Minibinder designs against MTERF6

The target was transcription termination factor MTERF6, chloroplastic/mitochondrial-like, from Solanaceae.

Target sequence, possibly a single domain: MLVRISKFRHIGKNAYLFSSVGFSTDEAISTTTKNPFLSDYLIKSLGFSRDEANSATAKLSSVKPPKNPDLVIKFFEEIGLGRTEIKKLVSITPQLLFSDLNRTLKPKLQWLLEFGLSGSDLVNLFRWDARALFRGVDSHFRPNLEYLRKLFSSEECLVKAIKKSPWLLAPNGPKQINPKILLLQKFGFSKPKIEKLLIQKPLVVLQKTGWLEEKLHRVEKDLQISPKSGMFFYGVIALVSVSKSTVKKKMGIFRSCGWCDLDIMTVFRKQPLCLVMSEAKIQRALDFFMRELGYKPEHLVCNPAVLMLSLDKRVIPRNVVLKVLEENKLNQKVSFLKALRISERMFRSIFVLPYKDEVPNLYESYMTCVRR

Starting binder: MLYSVDELIDMLKAAVDSGSEAAVNDFFEMAAKNWDDYDMDDLQEFLKQMAEKFPGYPGRFIDVLFKENDE

Predicted complex (target, then binder):
């Protein structure tokens, strides 16, 4: 790892000979203008700087002017792109100015718009994969969308997912995404859970199949959560979300608070989403429950979900209420941890509203804490 | 050892600035091999910054991620 990265650093440090950005093919980037007519056009029509125009034209092998650049730009304006977006798109792929607007470009983009993408969604698609301009409707987009449609509950859900994650349209879905879907199904994922995973963590299917398989096996092996368990989905979310290094760091926080590894792993087995909590949140929760309230690991391991609750909006305000009731000899026989697990509506009806007249300012004090 | 998102973006910039397509591909191979060392939120931020600063590039990187065992 380090040797390869050092190699890149050395290469990168010593190789400045250019004025262009990012789209490069096999050709070396040049500081000289290859296509002065187009360079002048980009400056005058799209507001390129001289350096930007030189960079864009360096990406082209042709010295000829494009036939219909004004028509292409006008079309992009018609589908809702602003001048800044058009400038960026042309910078990404200057070849689009040479496109046959009526025969190839317009039918393709209109088809995507009819699917439900906006002009800004199209720019975002190309920002993720400039090669999208050269993919065919019937050879790529239609088969991929037909495949993805099978994974979502509705056309609206599919359109929203693609707007959020345009990279879902980049790969050959049947060939490159489907193996991950089949793997998830093998481990018992239902269609709704697969849809939920694609919405929450789309990168999971944009990875090597072996990577996902290793994560799935680790949920069973390391977290000891069966695929038949209702927690399996959340175990998968946890292990795809955080690296092994991050797991180690989070375990270290529990250890520094006196936890043995067996109890830490019980927390993650019972509530794997604790792994997704930030290090700061874990520390604050453990400090409050253990240092301020005196709980031991054995108390917390029984219901580790309390560690995930909002300290400022739930844990602390409810603790204050129960302490005030205890000080006024009005406390009920309900443990604090149990009182944390009920809804806000239930908590108010049991612990706050009945004592509004007996304990001055309890209601106002509590509502101020919860509201802020 | 483990590079921040900003450092990864700087390394990609250096590879792009070199004008060498091989340097860009070598960077993608390195990043793809180390992908498992990162939290998903960091990887998403890396892809987002790549899309903003090197528009069109994320799809090429995703191809490298698929390449290891699906070819």
């Amino acid at each position: 790892m380090l040797v390869r990265i050092s190699k890149f650093r050395h290469i990168g440090k010593n190789a400045y000979l250019f004025s262009s950005v990012g789209f490069s093919t096999d050709e070396a980037i040049s500081t000289t203008t290859k296509n002065p007519f187009l360079s002048d056009y980009l400056i005058k029509s799209l507001g390129f700087s001289r350096d930007e125009a030189n960079s864009a034209t360096a990406k082209l092998s042709s010295v000829k002017p494009p036939k219909n650049p004004d028509l292409v730009i006008k079309f992009f304006e018609e589908i809702g792109l602003g001048r800044t977006e058009i400038k960026k798109l042309v910078s990404i792929t200057p070849q689009l100015l040479f496109s046959d607007l009526n025969r190839t470009l317009k039918p393709k983009l209109q088809w995507l718009l009819e699917f439900g993408l906006s002009g800004s969604d199209l720019v975002n698609l190309f920002r993720w994969d400039a090669r999208a301009l050269f993919r065919g409707v019937d050879s790529h987009f239609r088969p991929n969308l037909e495949y993805l449609r099978k994974l979502f509950s509705s056309e609206e859900c599919l359109v929203k997912a693609i707007k959020k994650s345009p990279w879902l349209l980049a790969p050959n879905g049947p060939k490159q995404i489907n193996p991950k879907i089949l793997l998830l199904q093998k481990f018992g994922f239902s269609k709704p859970k697969i849809e939920k995973l694609l919405i929450q963590k789309p990168l999971v299917v944009l990875q090597k199949t072996g990577w996902l398989e290793e994560k799935l096996h680790r949920v069973e092996k390391d977290l000891q959560i069966s695929p038949k368990s209702g927690m399996f989905f959340y175990g998968v979310i946890a292990l795809v979300s955080v690296s092994k290094s991050t797991v180690k760091k989070k375990m270290g926080i529990f250890r520094s608070c006196g936890w043995c590894d067996l109890d830490i792993m019980t927390v993650f087995r019972k509530q794997p989403l604790c792994l997704v909590m930030s290090e700061a949140k874990i520390q604050r929760a453990l400090d409050f429950f253990m240092r301020e309230l005196g709980y031991k690991p054995e108390h917390l391991v029984c219901n580790p979900a309390v560690l995930m609750l909002s300290l400022d909006k739930r844990v602390i305000p409810r603790n204050v209420v129960l302490k005030v009731l205890e000080e006024n000899k009005l406390n009920q026989k309900v443990s604090f941890l149990k009182a944390l697990r009920i809804s806000e509506r239930m908590f108010r009806s049991i612990f706050v509203l009945p004592y509004k007249d007996e304990v001055p300012n309890l209601y106002e004090s509590y509502m101020t804490c919860v509201r802020r | 050892m483990l590079y921040s998102v900003d450092e990864l973006i700087d390394m990609l910039k250096a590879a792009v600035d070199s004008g060498s397509e091989a340097a860009v591909n070598d960077f993608f191979e390195m990043a793809a091999k180390n992908w498992d060392d990162y939290d998903m939120d960091d990887l998403q931020e890396f892809l987002k910054q790549m899309a903003e600063k090197f528009p069109g590039y994320p799809g090429r990187f995703i191809d490298v991620l698929f390449k290891e065992n699906d070819e």

All structures and binding outcomes here were computed, not measured.

The first design made the binder replacements D17→E and P58→S. D17 had no lasting contact, while P58 rested on target W128. Scored against the target, the variant showed a predicted loss in affinity and was dropped. S58 still touched W128 and added a backbone hydrogen bond, but losing proline's rigid, nonpolar ring may have cost more.

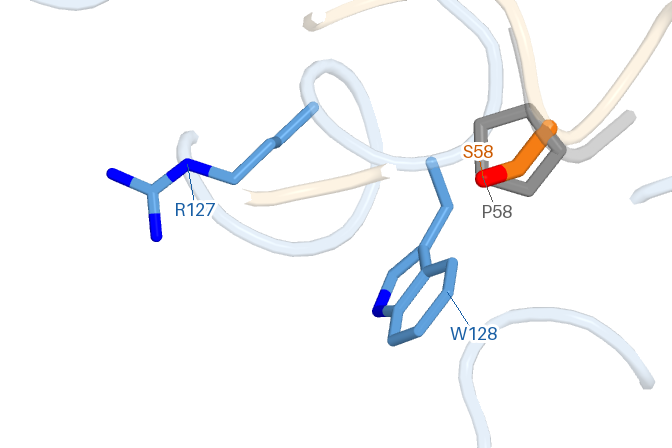
P58→S beside target R127 and W128, with the old side chain gray, the new one orange and target residues blue. Here and below, any dashes link polar atoms that lie close in one sampled model; the text follows the consensus of the predictions, so the two can differ.

Next came V16→N, P58→Y and F66→Y. V16 made no regular contact, P58 touched target W128, and F66 lay against target P171, Q176 and L206. Predicted affinity worsened, and the starting binder remained the working design. Both tyrosines reached target W167, but the binder shifted and D36 lost its bonds to target W211 and K215. The larger rings may have displaced it.

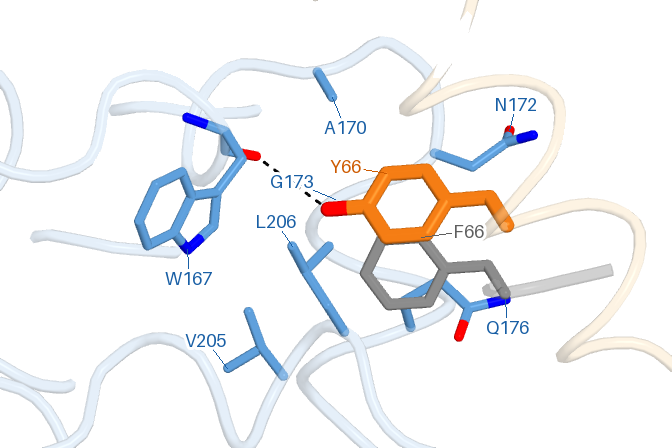
F66→Y among target W167, A170, Q176 and L206.

D17→I, M30→Y, W35→S and Y38→S were tried together. D17 was free of the target, M30 touched target I5, W35 hydrogen-bonded to target Q207, and Y38 grazed target S243. Our model suggested that the set severely hindered recognition, and it was discarded. No reliable pose emerged, so the cause was unclear, though removing two aromatic side chains could have loosened the fold.

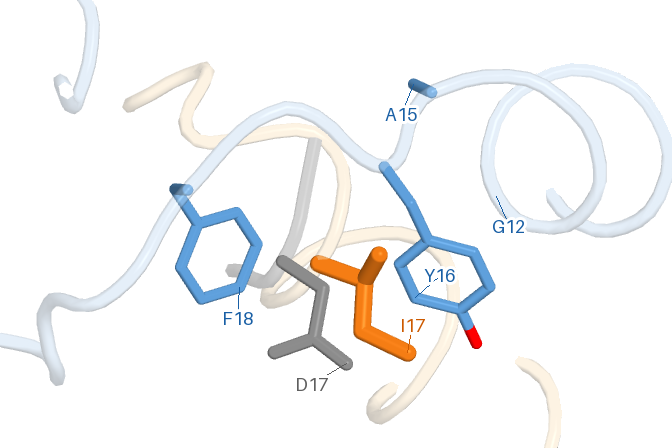
D17→I laid onto the earlier pose, near target A15, Y16 and F18.

The following design carried K33→E, M40→V and I62→V. K33 had no stable partner, M40 lay against target L203, V240 and S241, and I62 touched target L206. The result was a predicted gain in affinity, and this became the working design. In a shifted pose, E33 formed a salt bridge with target R4 and V62 met target W128. V40 kept only S241, including their backbone hydrogen bond. The new charge pair may have helped, but no replacement was tested alone.

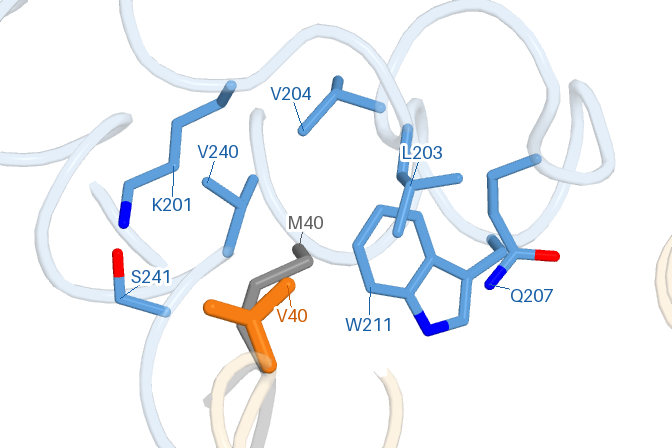
M40→V near target L203, V240 and S241.

We logged A22→K, D36→G, V40→M and Q44→E. A22 made no lasting contact, D36 now only brushed target W211, V40 held target S241, and Q44 grazed target L203. Predicted affinity improved, and all four were kept. The backbone of G36 hydrogen-bonded to W211, E44 settled on L203, and M40 spread across target K201, L203, V204, V240 and S241. As the pose moved, V62 and L65 met target L206. Broader nonpolar packing was a plausible reason, although the previous gain had come with valine at 40.

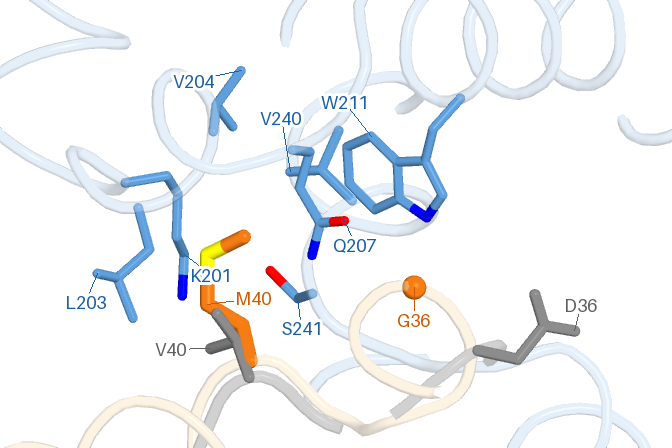
V40→M and D36→G near target L203, V204, W211 and V240.

G56→S and L65→F followed. G56 shared a backbone hydrogen bond with target R127, and L65 touched target L206. Our model suggested little effect on recognition, so the working design stood. S56 kept its bond and added one to the backbone of target A130, while F65 extended to target Q207. Both apparently fitted without offering a net advantage.

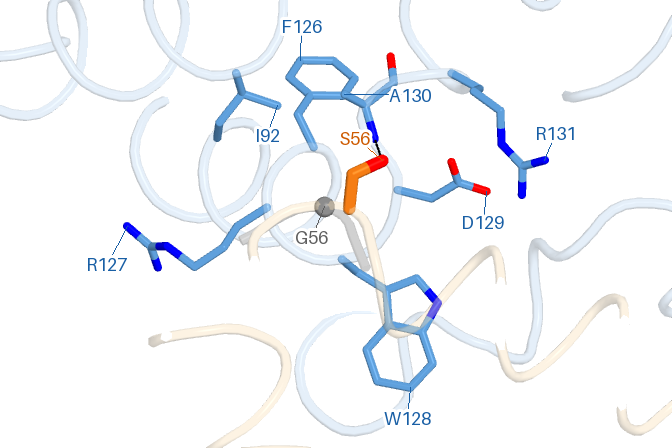
G56→S beside target R127, W128 and A130.

Another design combined D39→L and P58→N. D39, in a loop, hydrogen-bonded to target S243 and T246, and P58 sat on target W128. The variant showed a large predicted loss in affinity and was rejected. N58 stayed on W128, and L39 touched target V242 and S243, but leucine could not reproduce aspartate's hydrogen bonds. Neighboring M40 also lost its backbone bond to target S241, suggesting that D39 had helped anchor this stretch.

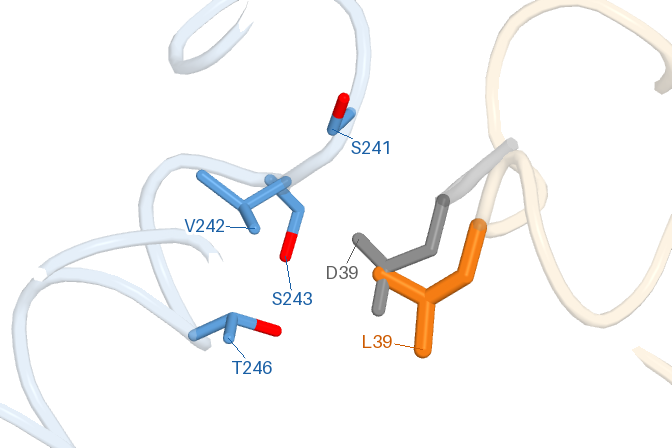
D39→L beside target V242, S243 and T246.

We then logged L43→F, F66→E and D70→Q. L43 skimmed target L203 and Q207, F66 lay on target Q176 and L206, and D70 hydrogen-bonded to Q176. Predicted affinity worsened sharply, and none was retained. F43 packed more closely and E66 paired with target K180, but E66 left L206 and Q70 lost contact. The shifted binder also gave up hydrogen bonds at G36 and D39. A salt bridge was probably a poor substitute for aromatic packing.

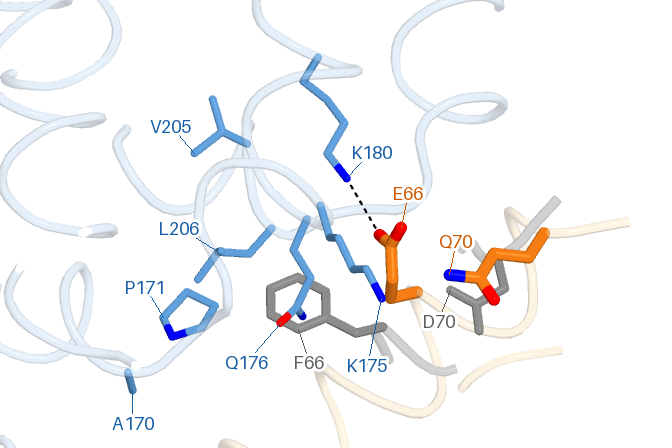
F66→E and D70→Q near target Q176, K180 and L206.

The next replacements were G36→I, D37→Y, L47→F and Y57→H. G36 bonded to target W211, and L47 packed against target W128 and L203. D37 brushed target S243, and Y57 brushed target R127 and W128. Our model suggested that recognition was strongly impaired, leaving the working design unchanged. Without a dependable pose, crowding at 36 or 47 was only a guess.

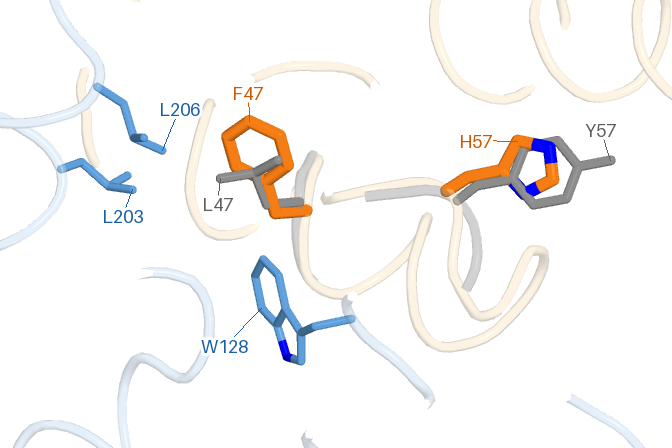
L47→F and Y57→H laid onto the earlier pose, near target W128, L203 and L206.

G56→H, P58→K and F66→L came next, at residues touching target R127, W128, and Q176 with L206, respectively. Scoring gave a large predicted loss in affinity, and the design was set aside. L66 still reached L206, and K58 contacted R127 and W128. However, H56 turned to target K59, and binder G59 lost its backbone bonds to target W128 and R131. Longer side chains probably unseated the start of the binder's last helix.

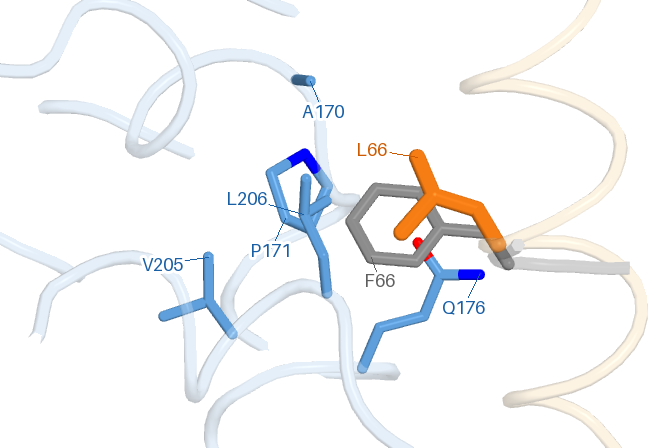
F66→L among target A170, P171, Q176 and L206.

We logged D37→Q, L47→T, E52→Q and G56→R. D37 and E52 lightly touched target S243 and R127, respectively, L47 lay on target W128 and L203, and G56 bonded to R127. Predicted affinity fell steeply, and nothing was carried forward. Q52 gained a backbone bond to R127, but T47 traded its partners for target W167, R56 sat near the like charge of target K59, and M40 lost packing. Repulsion and reduced nonpolar contact may both have contributed.

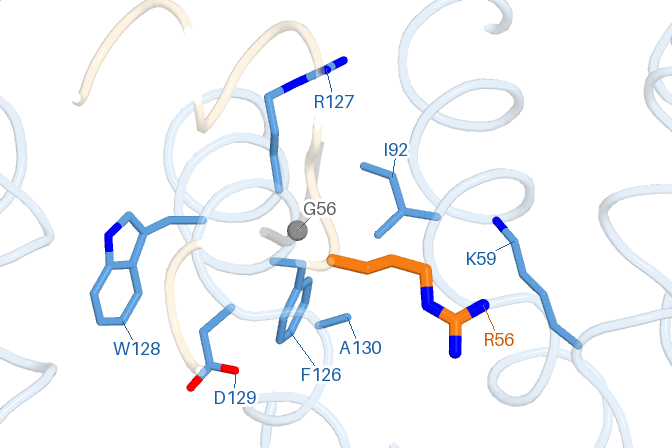
G56→R near target K59, R127 and W128.

N34→Q and E68→H were then paired. N34 had no persistent contact, and E68 only grazed target K208. Our model suggested enhanced recognition, and this became the working design. Neither new residue gained a partner, so their own contacts did not explain the result. The effect may have been indirect, since W35 now touched target L206 and D70 formed a salt bridge with target K175.

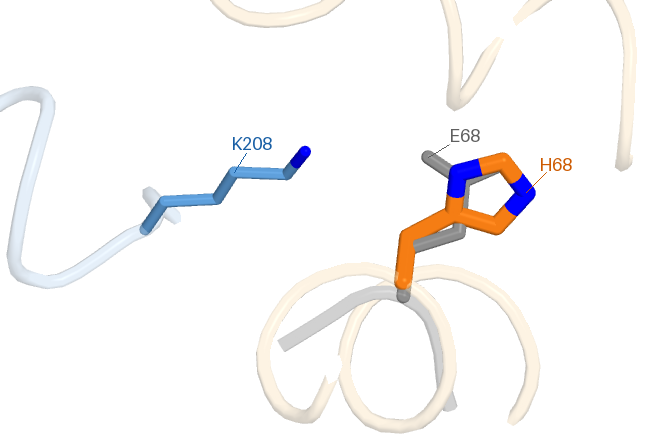
E68→H beside target K208.

A further design held L43→Q, E52→Q and L65→F. L43 brushed target L203 and Q207, E52 brushed target R127, and L65 rested on target L206. Predicted affinity was essentially unchanged, and the working design was kept. Q43 hydrogen-bonded to Q207 and F65 touched both L206 and Q207, while G59 lost its bond to target R131 and N69 its bonds to target Q176 and Q207. Gains and losses seemed to cancel.

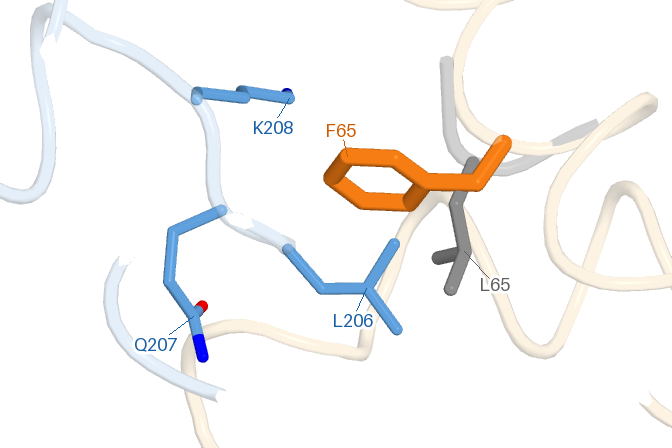
L65→F beside target L206, Q207 and K208.

We also logged L43→I, E52→I, V62→T and F66→K. L43 and E52 still made only glancing contacts, V62 touched target L206, and F66 covered target A170, Q176 and L206. Predicted affinity worsened greatly, and the design was dropped. I43 packed on target L203, I52 had no partner, and T62 touched A170 and L206. K66 lost L206, and the G59 and N69 bonds to target R131 and Q176 disappeared. Polar side chains likely suited this nonpolar patch poorly.

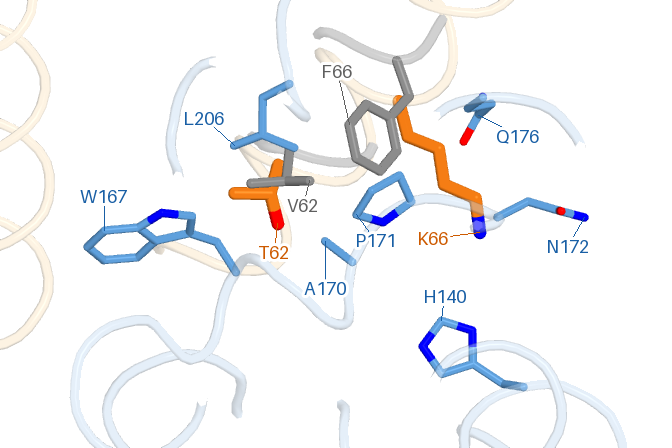
F66→K and V62→T near target A170, P171, Q176 and L206.

The best design carried A22→K, K33→E, N34→Q, D36→G, Q44→E, I62→V and E68→H. It had a confidently modelled interface and was predicted to bind far better than the start.

Final binder: MLYSVDELIDMLKAAVDSGSEKAVNDFFEMAAEQWGDYDMDDLEEFLKQMAEKFPGYPGRFVDVLFKHNDE

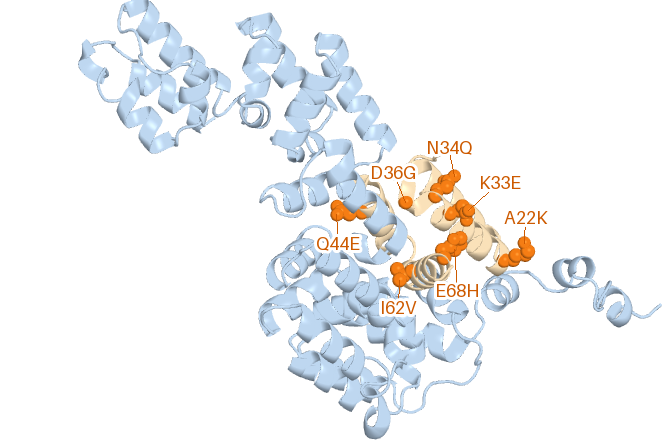
The final complex, with the target pale blue, the binder pale orange and side chains differing from the start as orange spheres.

The predictions favored nonpolar cover for the target's hydrophobic patches: binder L47, A51 and P58 on target W128, M40 on target L203 and V240, and W35, V62, L65 and F66 on target L206. Around these, they favored aspartate at 39 to hydrogen-bond with target S243 and T246, acids at 63 and 70 facing target R131 and K175, and asparagine at 69 for target Q176. Small residues suited 36, 56 and 59, where the backbone bonded to the target, while 65 tolerated leucine or phenylalanine. Every design that replaced D39, L47, P58 or F66, or put a bulky residue at 56, was predicted to bind worse. These replacements always came with others, so they are best avoided without treating any one as the proven cause.